# Designing a nanobody against Neorickettsia ribonuclease P protein

The target is the protein component of Neorickettsia ribonuclease P, the enzyme that trims precursor tRNAs.

Target sequence: MRLRGVKILSGRTFRYYQCNSFGCRSGSILLLISRGTTVEPVVGFIVTKKVGSAVKRNKVRRKLRGLLPFLVSMKKLLNRAYIFIPSPASVFSDFSAMREDVLSCLERAGRSH

Starting nanobody: QVQLQESGGGTVQPGGSLKLSCSAAPEGGSTILSMGWFRQAPGQEREFVAGILFVIDRPYYADSVKGRFTISRDNAMNAVYLQMNSVKAEDTAVYYCAAQLENDPGNIFRDVKYWGQGTQVTVSS

A model of the two together, with the target as the first chain:
Amino acid sequence: MRLRGVKILSGRTFRYYQCNSFGCRSGSILLLISRGTTVEPVVGFIVTKKVGSAVKRNKVRRKLRGLLPFLVSMKKLLNRAYIFIPSPASVFSDFSAMREDVLSCLERAGRSH
Amino acid sequence: QVQLQESGGGTVQPGGSLKLSCSAAPEGGSTILSMGWFRQAPGQEREFVAGILFVIDRPYYADSVKGRFTISRDNAMNAVYLQMNSVKAEDTAVYYCAAQLENDPGNIFRDVKYWGQGTQVTVSS
């Protein structure tokens, strides 16, 4: 399955990369990034109940998904798995703040890996 | 940095139960990403047993312990427990508490940097 042209993690692959990744946090976003390469960029989202009500979780989820076209156009996604895990504070982040958090994680990951 | 303290090791009969405890004291406001347990039998490499990824509160188990061991987390603090049920002779090992911090470069449950001193578990009849 694809979203905004990006392959979406599902099933066993999703569970596998929860353990076979390193973590990078900036602000309200934790990003799990695989060290191993994938055939193409693949993304997943975990929005836990700690974020809030279903309405709040869906709003955060939509904002995160809305970043995908930008990340693709700016060539920020490598051939790796990326799992986006927003904290409860993300409910109060606007799109621009959330984008900066994700970009910060991606930049730091590129320098380390 | 994070300091880890284990307790609860000892001798148990096959088929018995034992509970291990570990608490973490992260320094400088560091945030723990995961905690778990590894074990090392004589002449063997240290192997993953069970762990919890804190941000999503999700437990993970090695195949050899699924259904017999349960990892849990204290709701108040950076502490984890390993409930070992239906123990076998093969479970005899030194059990090490392990932790990983957010922004450390290692893979979760693979490239562990912070370890406890270890606690011996011996399964004998």
């Amino acid at each position: 399955m694809r979203l905004r042209g990006v392959k979406i993690l599902s099933g066993r692959t999703f569970r596998y990369y929860q353990c076979n990744s390193f973590g990078c946090r900036s602000g309200s976003i934790l990003l799990l990034i695989s060290r191993g390469t994938t055939v193409e960029p693949v993304v997943g989202f975990i929005v836990t109940k700690k974020v809030g009500s279903a309405v709040k979780r869906n709003k955060v989820r939509r904002k995160l998904r809305g970043l995908l076209p930008f990340l693709v156009s700016m060539k920020k996604l490598l051939n790796r798995a990326y799992i986006f895990i927003p904290s409860p504070a993300s409910v109060f982040s606007d799109f621009s703040a959330m984008r900066e958090d994700v970009l910060s994680c991606l930049e730091r990951a590129g320098r380390s890996h | 940095q994070v300091q880890l303290q284990e307790s609860g090791g000892g001798t148990v009969q096959p088929g018995g139960s034992l509970k291990l405890s570990c608490s973490a004291a992260p320094e400088g406001g560091s945030t723990i990403l995961s905690m778990g347990w590894f074990r090392q039998a004589p002449g063997q490499e240290r192997e993953f047993v069970a762990g919890i990824l804190f941000v999503i509160d999700r437990p993970y188990y090695a195949d050899s312990v699924k259904g017999r061991f349960t990892i849990s987390r204290d709701n108040a603090m950076n502490a984890v427990y390993l409930q070992m049920n239906s123990v076998k002779a093969e479970d005899t090992a030194v059990y090490y508490c392990a932790a990983q911090l957010e922004n450390d470069p290692g893979n979760i449950f693979r490239d562990v940097k912070y370890w406890g001193q270890g606690t011996q578990v011996t399964v004998s009849s």

The site spans target strand residues Ser21 to Arg25, Leu30, Leu32, Ile46 and Ile85, bordered by helices and loops bearing Arg15, Arg35, Lys50 and Arg108. Numbering is sequential along each chain, without an antibody scheme. Every structure and binding outcome here is computed, not measured. Replacements are always in the nanobody, and the starting sequence is the first working design.

## 1. Pro105Glu and Asn107Thr

Predicted affinity after Pro105Glu and Asn107Thr stands below the working design's. In CDR3, Glu105 trades proline's backbone hydrogen bond to target Arg35 for a salt bridge with target Arg108, while Thr107 gives up packing on target Ser21. Binder Asn103 also loses its hydrogen bonds to the target backbone, which may outweigh the new charge pair.

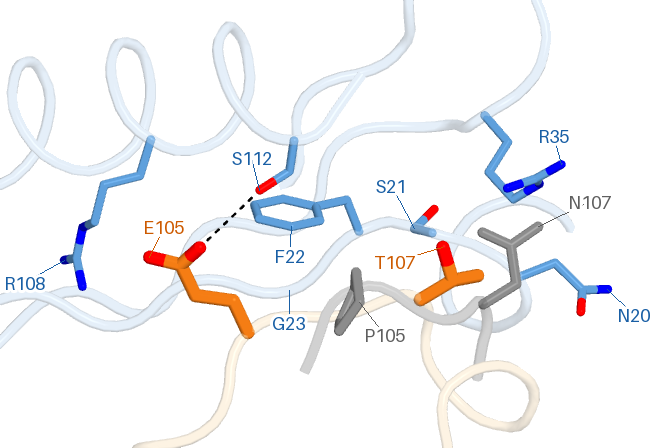
Pro105Glu and Asn107Thr near target Ser21, Arg35 and Arg108, with old side chains gray, new ones orange and target residues blue. Only one of the repeated predictions is pictured each time, with dashes for its possible hydrogen bonds; the text goes by what most predictions agree on, which may be fewer bonds.

## 2. Pro105Glu and Asn107Ile

With Pro105Glu and Asn107Ile applied, predicted binding is reduced. Ile107 extends its packing to target Asn20, Phe22 and His113, but Glu105 forms no salt bridge. Binder Ile56, in CDR2, loses target Thr48 and Ile85, so gains in one loop may cost the other.

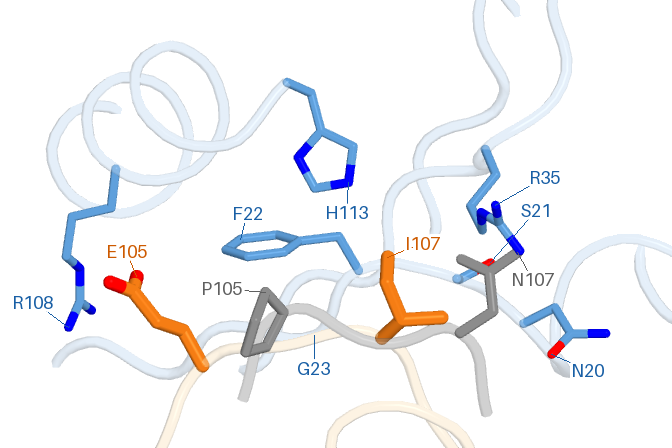
Pro105Glu and Asn107Ile near target Phe22, Arg35 and Arg108.

## 3. Leu33His and Phe109Glu

If Leu33His with Phe109Glu is tested, it is expected to come out far behind the working design. No reliable complex emerges. Previously, CDR1's Leu33 grazed target Leu30 and CDR3's Phe109 packed on target Cys19. Polar replacements plausibly suit these hydrophobic partners poorly.

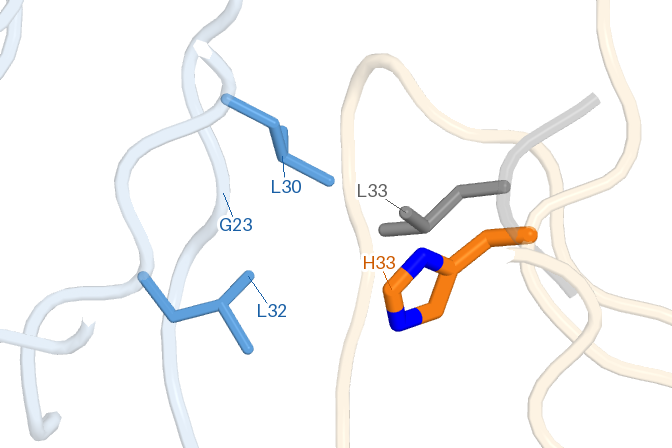
Leu33His near target Gly23, Leu30 and Leu32.

## 4. Val55Met and Arg110Leu

Modelled affinity after Val55Met and Arg110Leu falls far below the working design's. Met55 keeps valine's packing on target Leu30 and Ile85 and reaches Ser87. Leu110 cannot make arginine's hydrogen bond to target Asn20, and binder Asn103 loses its backbone bond to target Gly23. These polar losses may explain the drop.

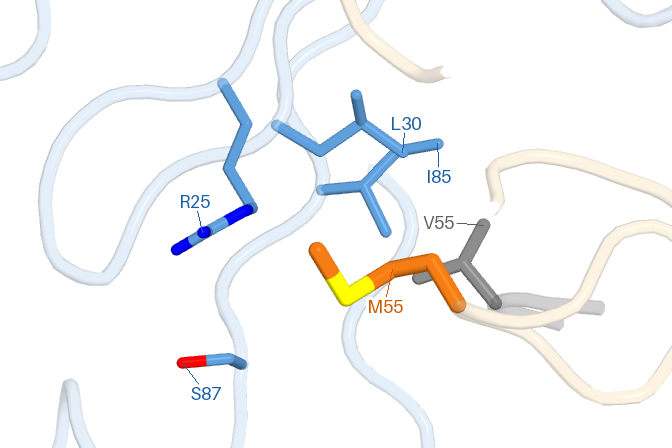
Val55Met near target Leu30, Ile85 and Ser87.

## 5. Leu33Thr, Gly106Tyr and Ile108Thr

With Leu33Thr, Gly106Tyr and Ile108Thr applied, computed binding is greatly reduced. Thr33 makes no lasting contact, while Tyr106 packs on target Gly23 and Leu30. Thr108 adds hydrogen bonds to the target backbone but loses isoleucine's packing on target Leu32, and binder Asn103's bonds to that backbone disappear. The new contacts apparently cannot compensate.

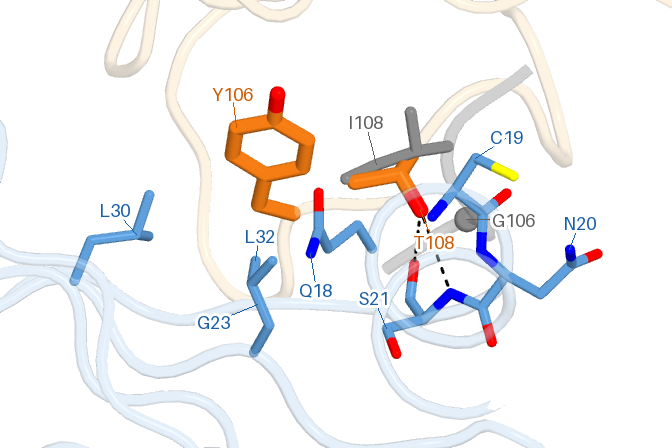
Gly106Tyr and Ile108Thr near target Cys19, Ser21, Gly23 and Leu32.

## 6. Arg58Ser and Pro105Glu

In a test, Arg58Ser with Pro105Glu is predicted to come out about level with the working design, which stays unchanged. In CDR2, Ser58 hydrogen-bonds to target Arg15, where arginine brought like charges together. Glu105 forms a salt bridge with target Arg108, but binder Asn103 loses its hydrogen bonds. Gains and losses seem to cancel.

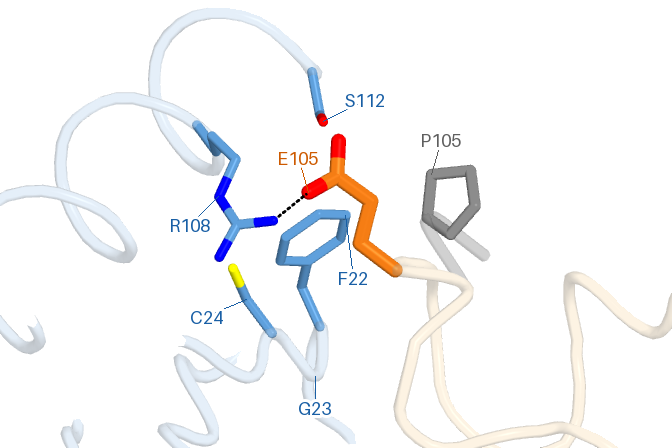
Pro105Glu near target Phe22 and Arg108, with the old binder laid onto the new pose.

## 7. Glu102Ser and Phe109Tyr

Expected affinity after Glu102Ser and Phe109Tyr stands far below the working design's. The model finds no convincing pose. Serine cannot reproduce the salt bridge from CDR3's Glu102 to target Arg25, and tyrosine adds a hydroxyl to the ring that packed on target Cys19. Either could be responsible.

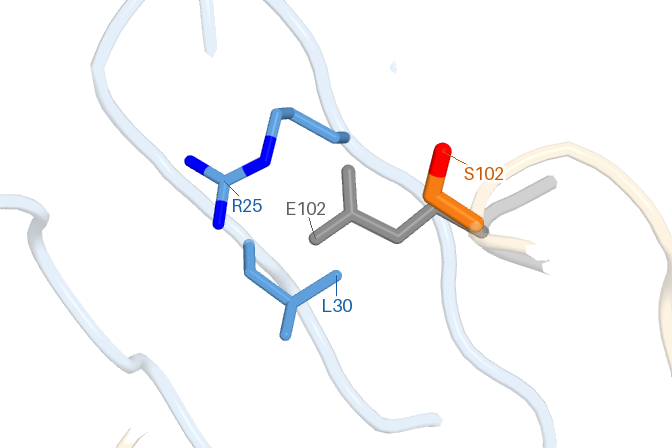
Glu102Ser near target Arg25 and Leu30, with the variant laid onto the earlier pose.

## 8. Leu53Tyr, Arg58Asp and Pro105Trp

With Leu53Tyr, Arg58Asp and Pro105Trp applied, predicted binding is sharply reduced. Aspartate should complement target Arg15, yet no dependable pose appears. Large rings might crowd the interface where Leu53 brushed target Gln18 and Leu32, and where Pro105 met target Arg35.

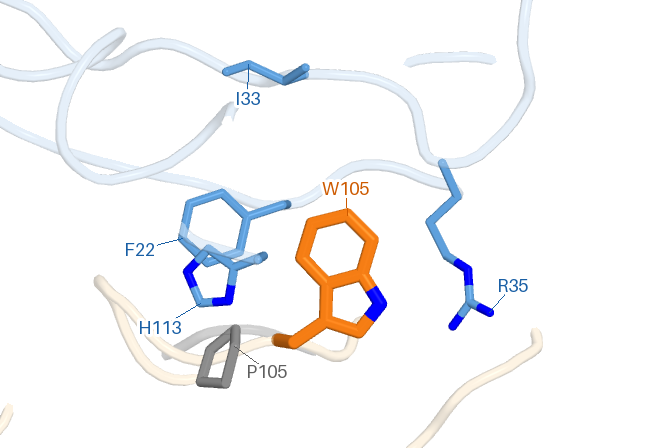
Pro105Trp near target Phe22, Ile33 and Arg35.

## 9. Arg58Tyr and Arg110Thr

If tested, Arg58Tyr with Arg110Thr is expected to trail the working design. Tyr58 packs on target Arg15 without charge repulsion, but Thr110 loses the hydrogen bond to target Asn20. The pose shifts and binder Ile56 leaves target Thr48 and Ile85, probably offsetting any benefit.

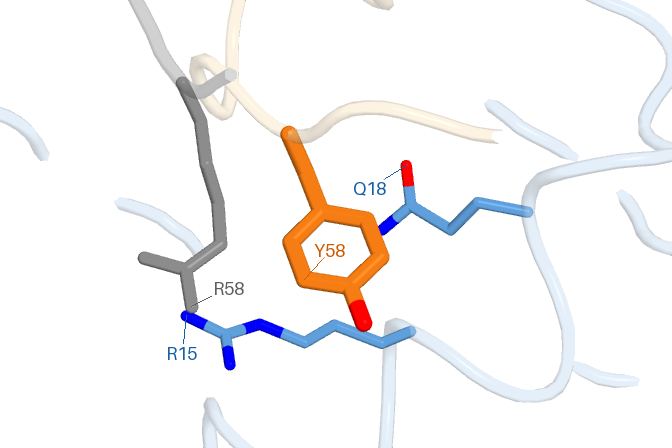
Arg58Tyr near target Arg15 and Gln18.

## 10. Tyr60Phe, Glu102Tyr and Asp104Met

Computed affinity after Tyr60Phe, Glu102Tyr and Asp104Met lies far below the working design's. No pose can be trusted. The variant removes the hydroxyl from CDR2's Tyr60, which hydrogen-bonded to target Gln18, and the charge that paired with target Arg25. Asp104 had little contact, though losing another acid may matter against this basic surface.

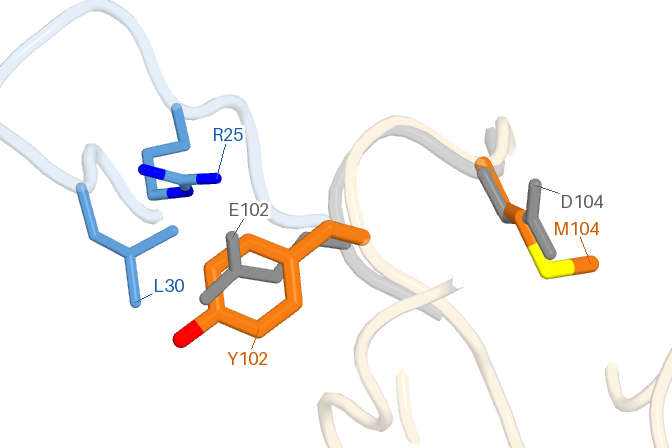
Glu102Tyr and Asp104Met, with target Arg25 and Leu30.

## 11. Ile56Tyr and Arg58Ser

With Ile56Tyr and Arg58Ser applied, modelled binding is weaker. Tyr56 keeps target Ile46 and Ile85 but exchanges Thr48 for Gln18, and Ser58 only skims target Gln18. Binder Asn103 loses its bonds to the target backbone, suggesting that the bulky ring may disturb the wider fit.

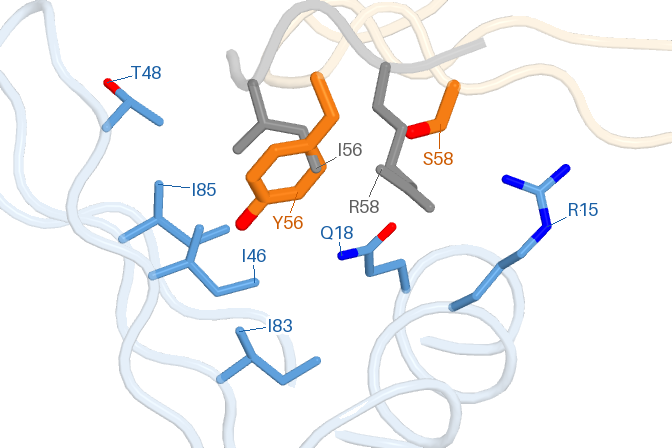
Ile56Tyr and Arg58Ser near target Arg15, Gln18, Ile46 and Ile85.

## 12. Ile56Ala and Ile108Thr

On testing, Ile56Ala with Ile108Thr is predicted to finish behind the working design. Ala56 hardly reaches target Ile46 and Thr48. The pose moves, and Thr108 retains none of isoleucine's hold on target Cys19, Ser21 and Leu32. Shrinking both hydrophobic anchors is the likely cause.

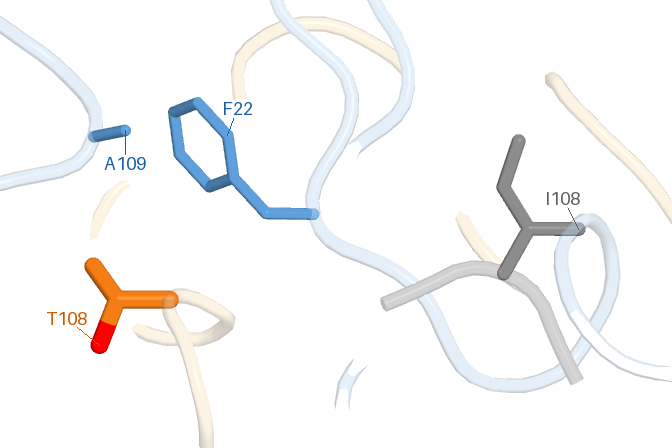
Ile108Thr with target Phe22 and Ala109, the old binder laid onto the new pose.

## 13. Tyr60Gly and Gly106Phe

Predicted affinity after Tyr60Gly and Gly106Phe stands far below the working design's. The complex cannot be placed reliably. Glycine removes the ring that lay against target Arg15, Gln18 and Cys19, while phenylalanine may crowd a turn that only brushed target Ser21, Phe22 and Arg35.

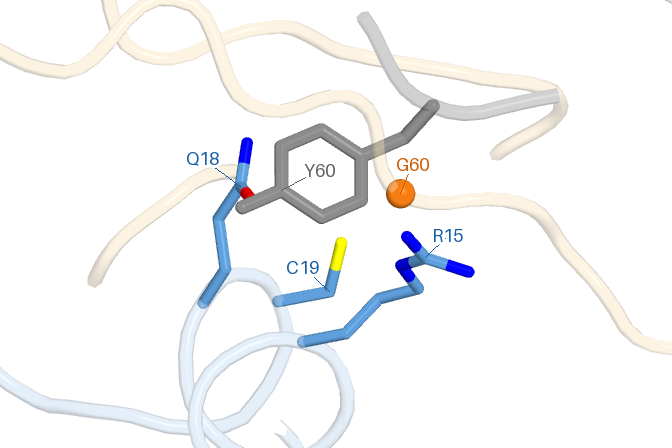
Tyr60Gly near target Arg15, Gln18 and Cys19.

## 14. Ile56Thr and Asn107Ile

With Ile56Thr and Asn107Ile applied, predicted binding is enhanced, and this becomes the working design. Thr56, branched like isoleucine, preserves packing on target Ile46, Thr48 and Ile85. Ile107 adds target Asn20 and Phe22 to asparagine's Ser21 and Arg35, and the CDR2 backbone gains hydrogen bonds to target Lys50. Unlike in variant 2, Ile107's broader packing comes with position 56 still seated, which may explain the difference.

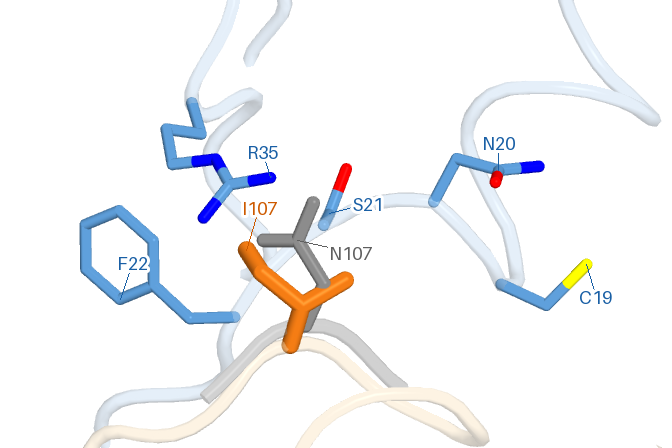
Asn107Ile near target Asn20, Ser21, Phe22 and Arg35.

## 15. Thr56Ile, Pro59Thr and Lys113Arg

If Thr56Ile, Pro59Thr and Lys113Arg are tested together, they are expected to beat the working design, so all carry forward. Ile56 packs on the same target residues as threonine, Thr59 keeps proline's backbone hydrogen bond to target Arg15, and position 113 remains without stable contact. The contacts do not explain the gain, though isoleucine may suit its hydrophobic neighbors better.

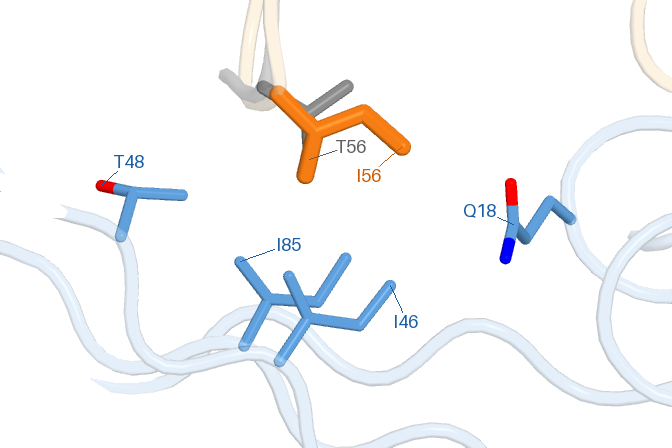
Thr56Ile near target Ile46, Thr48 and Ile85.

## 16. Leu33Ile, Phe54Tyr and Glu102Tyr

Modelled affinity after Leu33Ile, Phe54Tyr and Glu102Tyr drops far below the working design's. The nanobody adopts a different pose, with Ile33 against target Arg25 and Tyr54 lacking phenylalanine's backbone bond to target Lys50. Tyr102 makes a backbone hydrogen bond to target Arg25 but no salt bridge. Every variant replacing Glu102 fares badly, suggesting its charge matters, although none changes it alone.

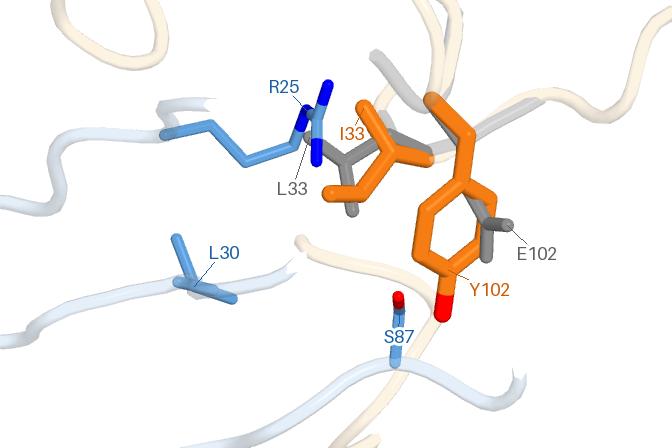
Leu33Ile and Glu102Tyr near target Arg25, Leu30 and Ser87, with the old binder laid onto the new pose.

## 17. Arg58Ser and Val112Pro

With Arg58Ser and Val112Pro applied, computed binding is enhanced, and both are kept. Ser58 gives up arginine's contacts with target Arg15 and Gln18, but also the repulsion from Arg15. Pro112, like valine, has no stable target contact and may stiffen CDR3. Binder Asn103 regains its backbone bond to target Gly23, and binder Leu33 packs on target Leu32. Since Arg58Ser gives no net gain in variants 6 and 11, any benefit seems to depend on context.

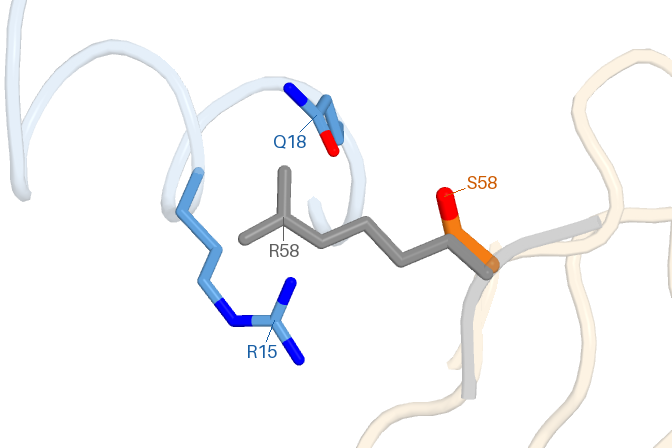
Arg58Ser near target Arg15 and Gln18.

## What this target wants

Variant 17 is the best overall, predicted to bind far better than the start through a confidently modelled interface. It carries Arg58Ser, Pro59Thr, Asn107Ile, Val112Pro and Lys113Arg.

Final nanobody: QVQLQESGGGTVQPGGSLKLSCSAAPEGGSTILSMGWFRQAPGQEREFVAGILFVIDSTYYADSVKGRFTISRDNAMNAVYLQMNSVKAEDTAVYYCAAQLENDPGIIFRDPRYWGQGTQVTVSS

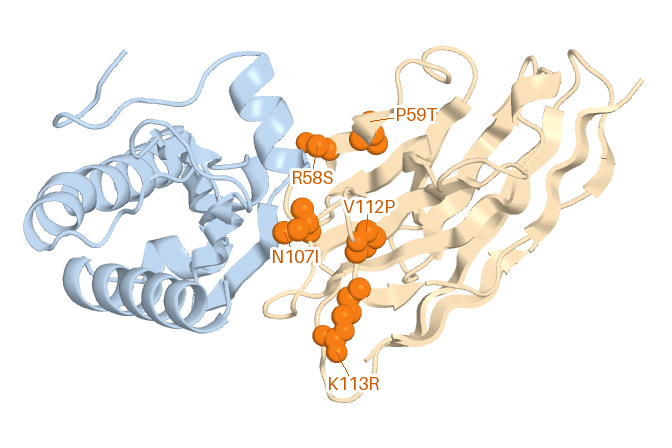
The final complex, with the target pale blue, the binder pale orange and side chains that differ from the start as orange spheres.

In CDR2, the predictions favor branched hydrophobic side chains: Val55 against target Leu30 and Ile85, and Ile56 against target Ile46, Thr48 and Ile85. Binder Tyr60 supplies a ring and a hydrogen bond at target Gln18, and binder Asp57 pairs with target Lys50.

In CDR3, they favor hydrophobic Ile107, Ile108 and Phe109 along target Cys19 to Phe22, with the backbones of binder Ile108 and Asn103 bonding to the target strand. Acidic Glu102 meets target Arg25, and binder Arg110 hydrogen-bonds to target Asn20.

They disfavor removing those polar partners, shrinking positions 56 and 108 together, and placing large rings at 56, 105 or 106, and they lean against a positive charge beside target Arg15. Because every variant combines replacements, each single-position preference remains an inference.